# Side-chain preferences of a minibinder against a P-II family nitrogen regulator

The target belongs to the P-II family, small signalling proteins that regulate nitrogen metabolism. Its site comprises an exposed β-strand edge, the adjoining face of the sheet and neighbouring loops. The 79-residue minibinder meets the edge with its first strand and the face with two helices.

Target sequence: MKMIMAFVRPEMVEKVSSTLGKDGFIPYTRADVYGRGKQKGVQVFGQSYDMPKTMLLTVVEDDRLSEAVEIIQRSAQTGNVGDGKIFVLPVEQAYTVRTGDTGL

Starting binder sequence: GEYEVQVIVEIGGRTDTFLHEAEEPDEGEDPLLIYLSALERAFEELAEKGPDAADFAAIARHLRLMREVYAEELRREAQ

The two are predicted to dock like this:
């Protein structure tokens, strides 16, 4: 098993999540991250943030890793700085608390 | 610091908001390294709060690992 921690543009999250969901990949956790200089980005009509990101967390079987990564890349990329990054970590074991079963 | 990061974590329809202070990144630079630190701190704070502490602590440790890997990648690219 692998954990995918994907950092993508917030405006791409619905496309990424929808496309992943069609193939049975469901993100477990979402976090949005917005940074700015304390004096910067306070303008007339809104806040300006430096290349905001959304973190999407999901766990996949090894034989579906390449498929999931490809979906995220194709759904989220624009070709510009700030597109984000995909990190892949090994998951040694997963246990279902309710049943004691192992795996996904 | 001179830079403020807002972290918004959404889990199960609940939303938690955190503020993290940092040194301002270089102009035009993707602040992702700073964001990884802010997320690590946010999940450490979540781990202090309730019955899901072990899960949040694990996420924080993974964010630290990813920050270390990404920082090393950036150092290599700067050379």

All structures and outcomes described here are computed, and none has been measured. Each variant is made from and compared with the baseline, the best design so far, which is initially the starting binder.

## The paired strand and the sheet face

For the E2R/I8L variant, the predicted verdict is a greatly impaired binder. In the baseline, binder E2 and I8 make backbone hydrogen bonds with target K38 and D32, and I8 also rests against target Y34. The variant has no reliable modelled placement. Arginine may be repelled by the lysine, and leucine favours strands less than isoleucine does, but the two effects cannot be separated.

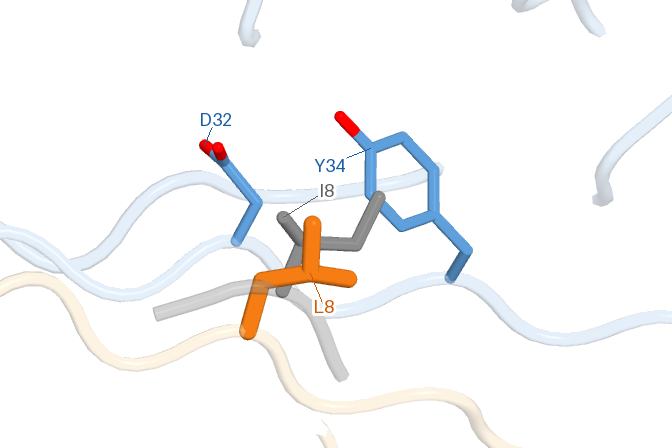
Binder I8L beside target D32 and Y34, with the old side chain gray, the new one orange and target residues blue. Each close-up shows one of several predicted models, with close polar atoms joined by dashes; only those that persist from model to model count as bonds in the text.

Bearing F43N and Y70D, the binder is predicted to bind far less strongly. Binder F43 in the first helix covers target M55, while Y70 in the second lies against target K85 and F87. Replacing both rings with small polar groups plausibly removes much nonpolar packing, and no convincing complex emerges.

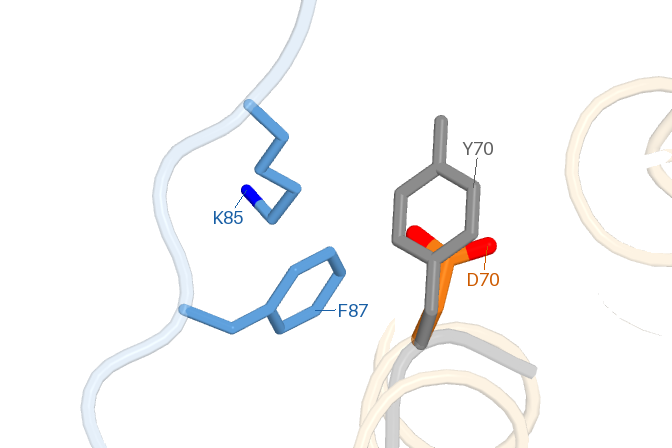
Binder Y70D, superimposed on the earlier design's pose, with target K85 and F87.

In the F43W variant, predicted recognition of the target is essentially unchanged. Tryptophan keeps the contact with target M55 and also reaches target R30 and A31. There appears to be room for a larger ring, but the added contact brings no clear advantage, so phenylalanine stays.

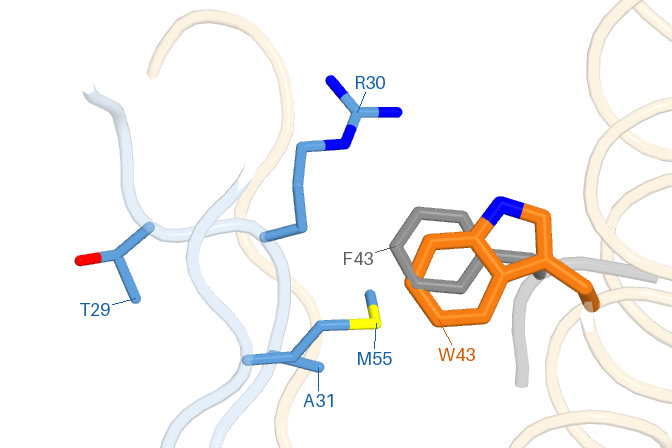
Binder F43W with target T29, R30, A31 and M55.

All told, the E10S/E24I variant is expected to bind much more weakly. Binder E10 pairs through its backbone with target R30, whereas loop residue E24 only grazes target G37 and K40. The variant cannot be placed with confidence. Since serine could make the same backbone bond, these contacts do not explain the loss.

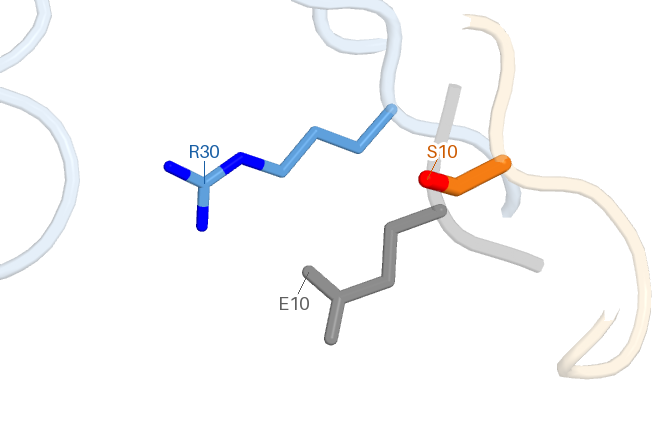
Binder E10S beside target R30.

## The first helix and the loop before it

The computed verdict on Y35I is a severely impaired binder. Binder Y35 lies against target V33, Y34, G35, P52 and K53 and hydrogen-bonds to the backbone of target G35 and D50. Isoleucine has neither the ring's reach nor its hydroxyl, which probably explains why this variant finds no dependable binding position.

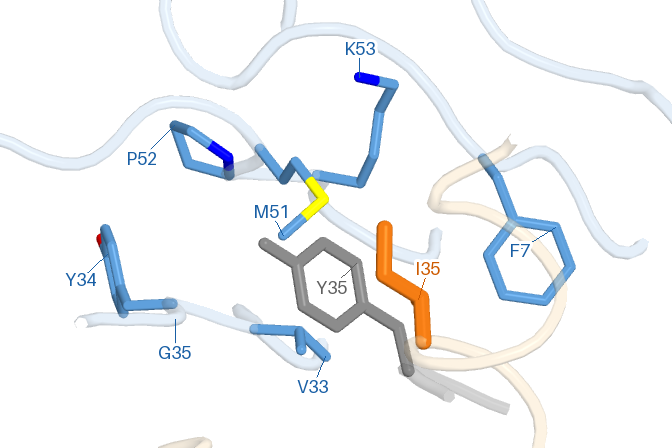
Binder Y35I among target F7, V33, Y34, G35, M51, P52 and K53.

Bearing G28M, the binder binds with about the same predicted strength. This loop glycine brushes target M51 and V81, and methionine likewise only brushes M51. A larger nonpolar side chain seems to offer little where it finds nothing to settle against, and the mutation is not kept.

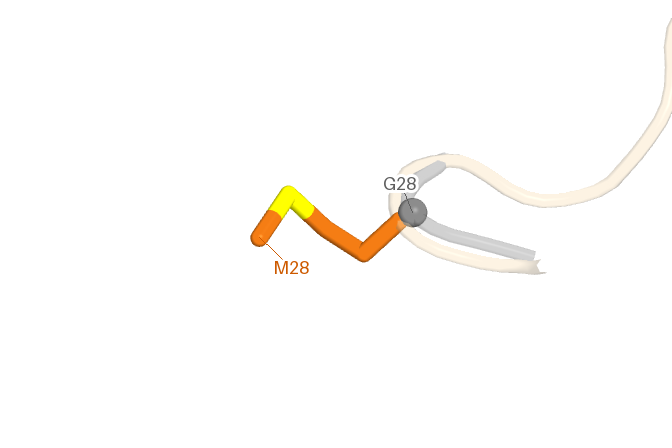
Binder G28M, with no target residue near enough to be drawn.

## The first strand and the second helix

In the V5E/I11V variant, modelled recognition is far poorer. Binder V5 sits at the fringe of target V33, Y34 and G35, and binder I11 leans on target T29. No reliable arrangement is obtained for the variant. Glutamate may put a charge in sheltered surroundings while valine shortens the contact with T29, though neither mutation is tested alone.

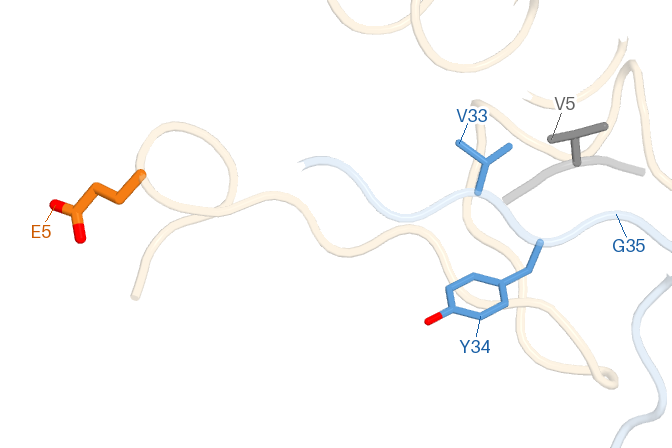
Binder V5E, superimposed on the earlier design's pose, with target V33, Y34 and G35.

Overall, the L63I variant is predicted to bind more weakly. Binder L63 in the second helix packs against target M5, whereas isoleucine loses that contact and only skims target M55. The residues are isomers, so shape is the likely cause: branching nearer the backbone redirects the bulk and suits a helix less well.

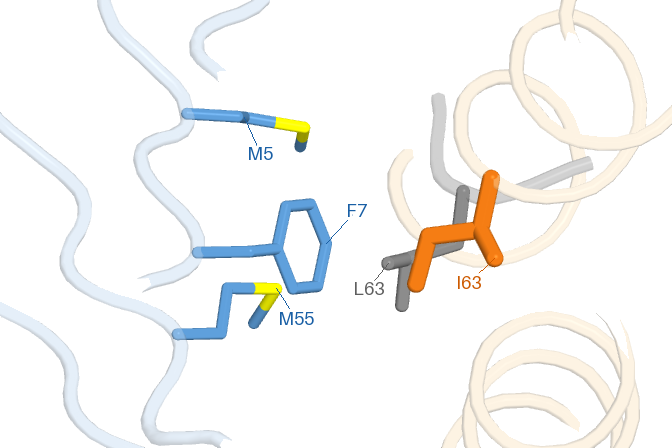
Binder L63I with target M5, F7 and M55.

For Q6R/V69R, the predicted verdict is an improved binder, and it becomes the baseline. Binder position 6 keeps its backbone bond to target Y34, while position 69 has no persistent target contact before or after. Elsewhere, binder L39 and H62 gain packing against target M55 and M5, respectively. The helices may sit more closely, but neither arginine's own contacts explain the gain, and neither can take sole credit.

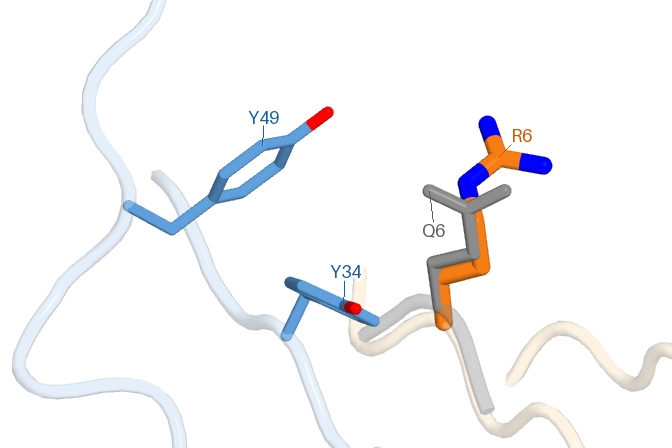
Binder Q6R beside target Y34 and Y49.

Bearing I11H, the binder is expected to bind more strongly, and the mutation joins the baseline. Packing against target T29 gives way to a hydrogen bond, suggesting that a polar side chain suits the surroundings of this threonine. Other contacts shift too. Binder E4 gains a salt bridge with target R36, and binder E10 approaches the like charge of target D32. Binder I8 loses its packing on target Y34, and the new contacts of binder L39 and H62 disappear.

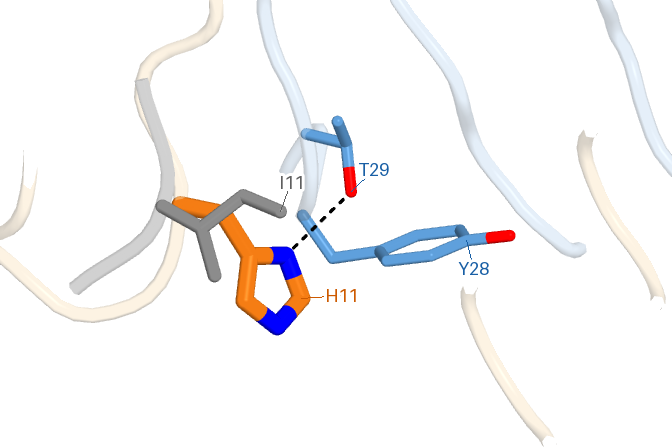
Binder I11H beside target Y28 and T29.

## The loop, the first helix and the strand ends

In the E29R variant, computed recognition is about the same, and the baseline stands. Both glutamate and arginine at this binder loop position make only glancing contact with target M51. With no salt bridge to the target made or broken, the sign of the charge appears to matter little.

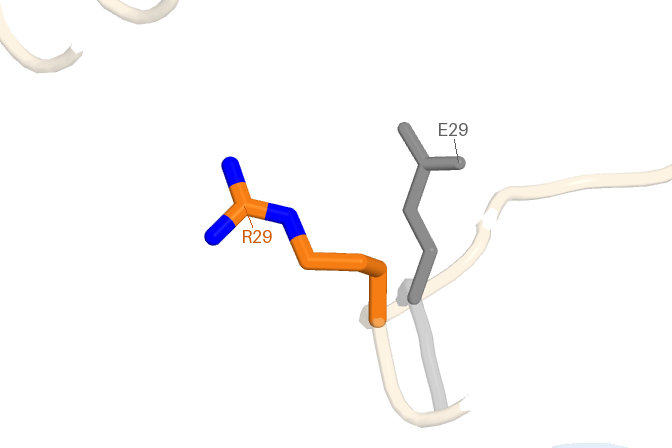
Binder E29R, with no target residue close enough to show.

Taken together, E4R and Y35L are predicted to weaken binding greatly. Binder E4 holds target R36 through both a backbone bond and a salt bridge, so arginine would turn attraction into repulsion. Leucine cannot make the hydrogen bonds from binder Y35 to the backbone of target G35 and D50. Either change could account for the lack of a credible complex.

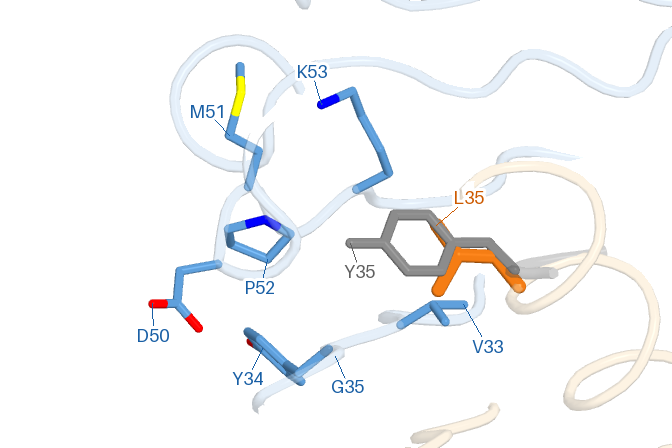
Binder Y35L among target V33, Y34, G35, D50, M51, P52 and K53.

The predicted verdict on H11T is a roughly equivalent binder, so histidine is retained. Threonine loses the hydrogen bond to target T29 and merely grazes target Y28. Binder L65 gains contact with target L89, while the salt bridge from binder E4 to target R36 is lost. The bond to T29 thus seems dispensable, and histidine's advantage over isoleucine may owe more to polarity in general.

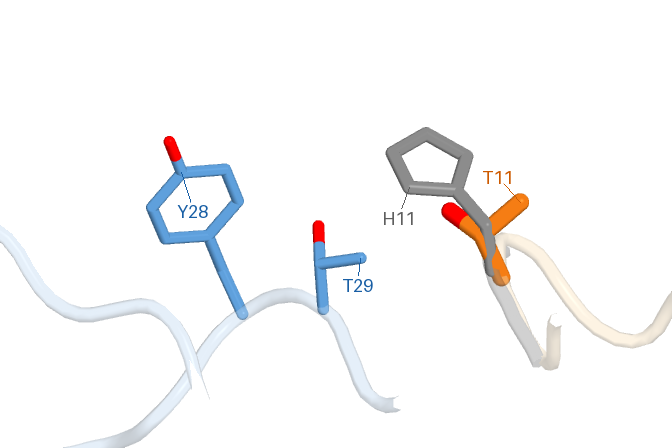
Binder H11T beside target Y28 and T29.

## The helices and the rim of the site

Bearing M66A, the binder binds more strongly in the prediction and becomes the new baseline. Binder M66 contacts target F87 and L89, while alanine keeps only F87. In exchange, binder L65 packs against target L89 and P90, and binder H62 hydrogen-bonds to the backbone of P90. A small, helix-favouring residue probably lets its neighbours in the second helix approach the target.

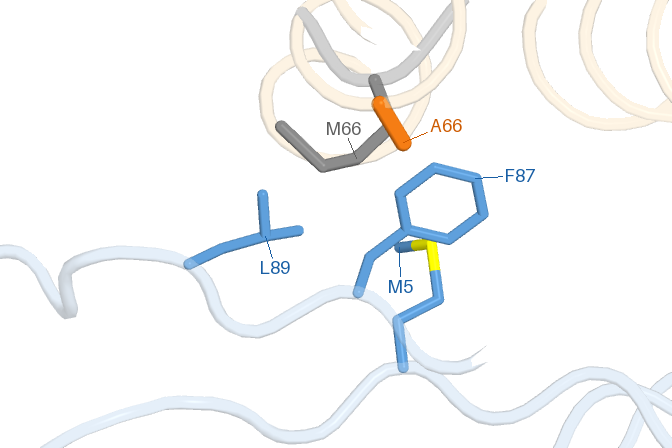
Binder M66A with target M5, F87 and L89.

In the P25S variant, predicted recognition is poorer. Binder P25 only lightly touches target D50, and serine has no lasting contact. Further along the loop, binder D30 and P31 lose their packing on target M51, and D30 loses its salt bridge to target K53. New contacts from binder E10, L32 and Y35 to target R30, F87 and M51, respectively, do not compensate. Proline's rigidity may hold the loop in a useful shape.

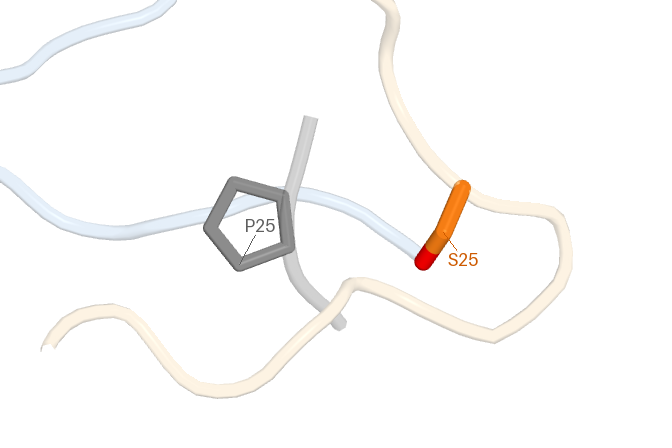
Binder P25S, with the old binder superimposed on the new pose and no target residue near enough to draw.

All told, Y35I on the current baseline is expected to bind more weakly. This time a complex is modelled, with isoleucine against target F7, V33, M51 and K53, but the hydrogen bonds to target G35 and D50 are gone. Binder Y3, E21 and D30 also lose packing, although binder E4, V7 and E10 gain contacts. The penalty is milder than in the starting binder, yet nonpolar packing again seems unable to replace tyrosine.

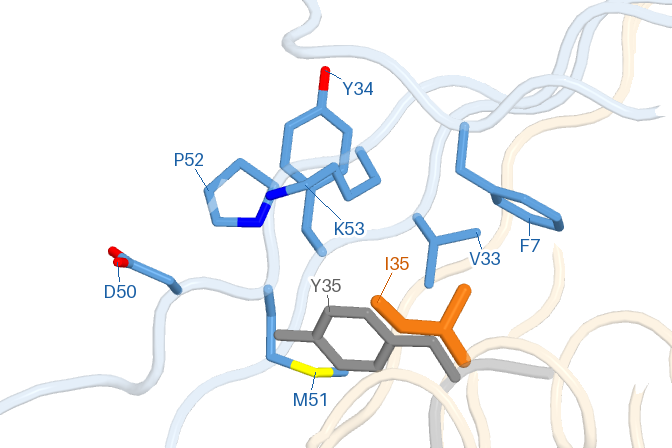
Binder Y35I among target F7, V33, Y34, D50, M51, P52 and K53.

## The interface as a whole

The best design carries Q6R, I11H, M66A and V69R and is predicted to bind far better than the start. In its confidently modelled interface, binder R69 now hydrogen-bonds to the backbone of target V88, and binder R61 forms a salt bridge with target E92.

Final binder sequence: GEYEVRVIVEHGGRTDTFLHEAEEPDEGEDPLLIYLSALERAFEELAEKGPDAADFAAIARHLRLARERYAEELRREAQ

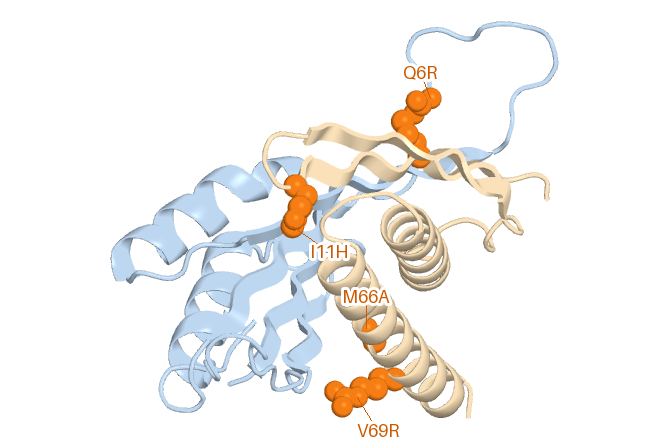
The whole final complex, with the target pale blue, the binder pale orange and side chains that differ from the start as orange spheres.

The predictions favour a binder strand whose positions 2, 4, 6, 8 and 10 pair with the target's backbone from K38 to R30, followed by a polar histidine or threonine at 11. On the binder's helices, they favour tyrosine at 35 for both packing and hydrogen bonding, leucine at 63 against target M5, and a small alanine at 66 beside target F87. Aromatic residues at binder positions 43 and 70, and arginines at 6 and 69, are supported only as pairs. Acidic binder residues E4, E21, D30 and E73 complement target R36, K38, K53 and K85.

Binder loop positions 28 and 29 tolerate the changes tried, but the predictions discourage replacing the nearby proline at 25 with serine. They also disfavour isoleucine at 35 or 63 and the joint loss of the rings at 43 and 70. More tentatively, because each came with another mutation, they argue against positive charge at binder positions 2 and 4 and negative charge at 5.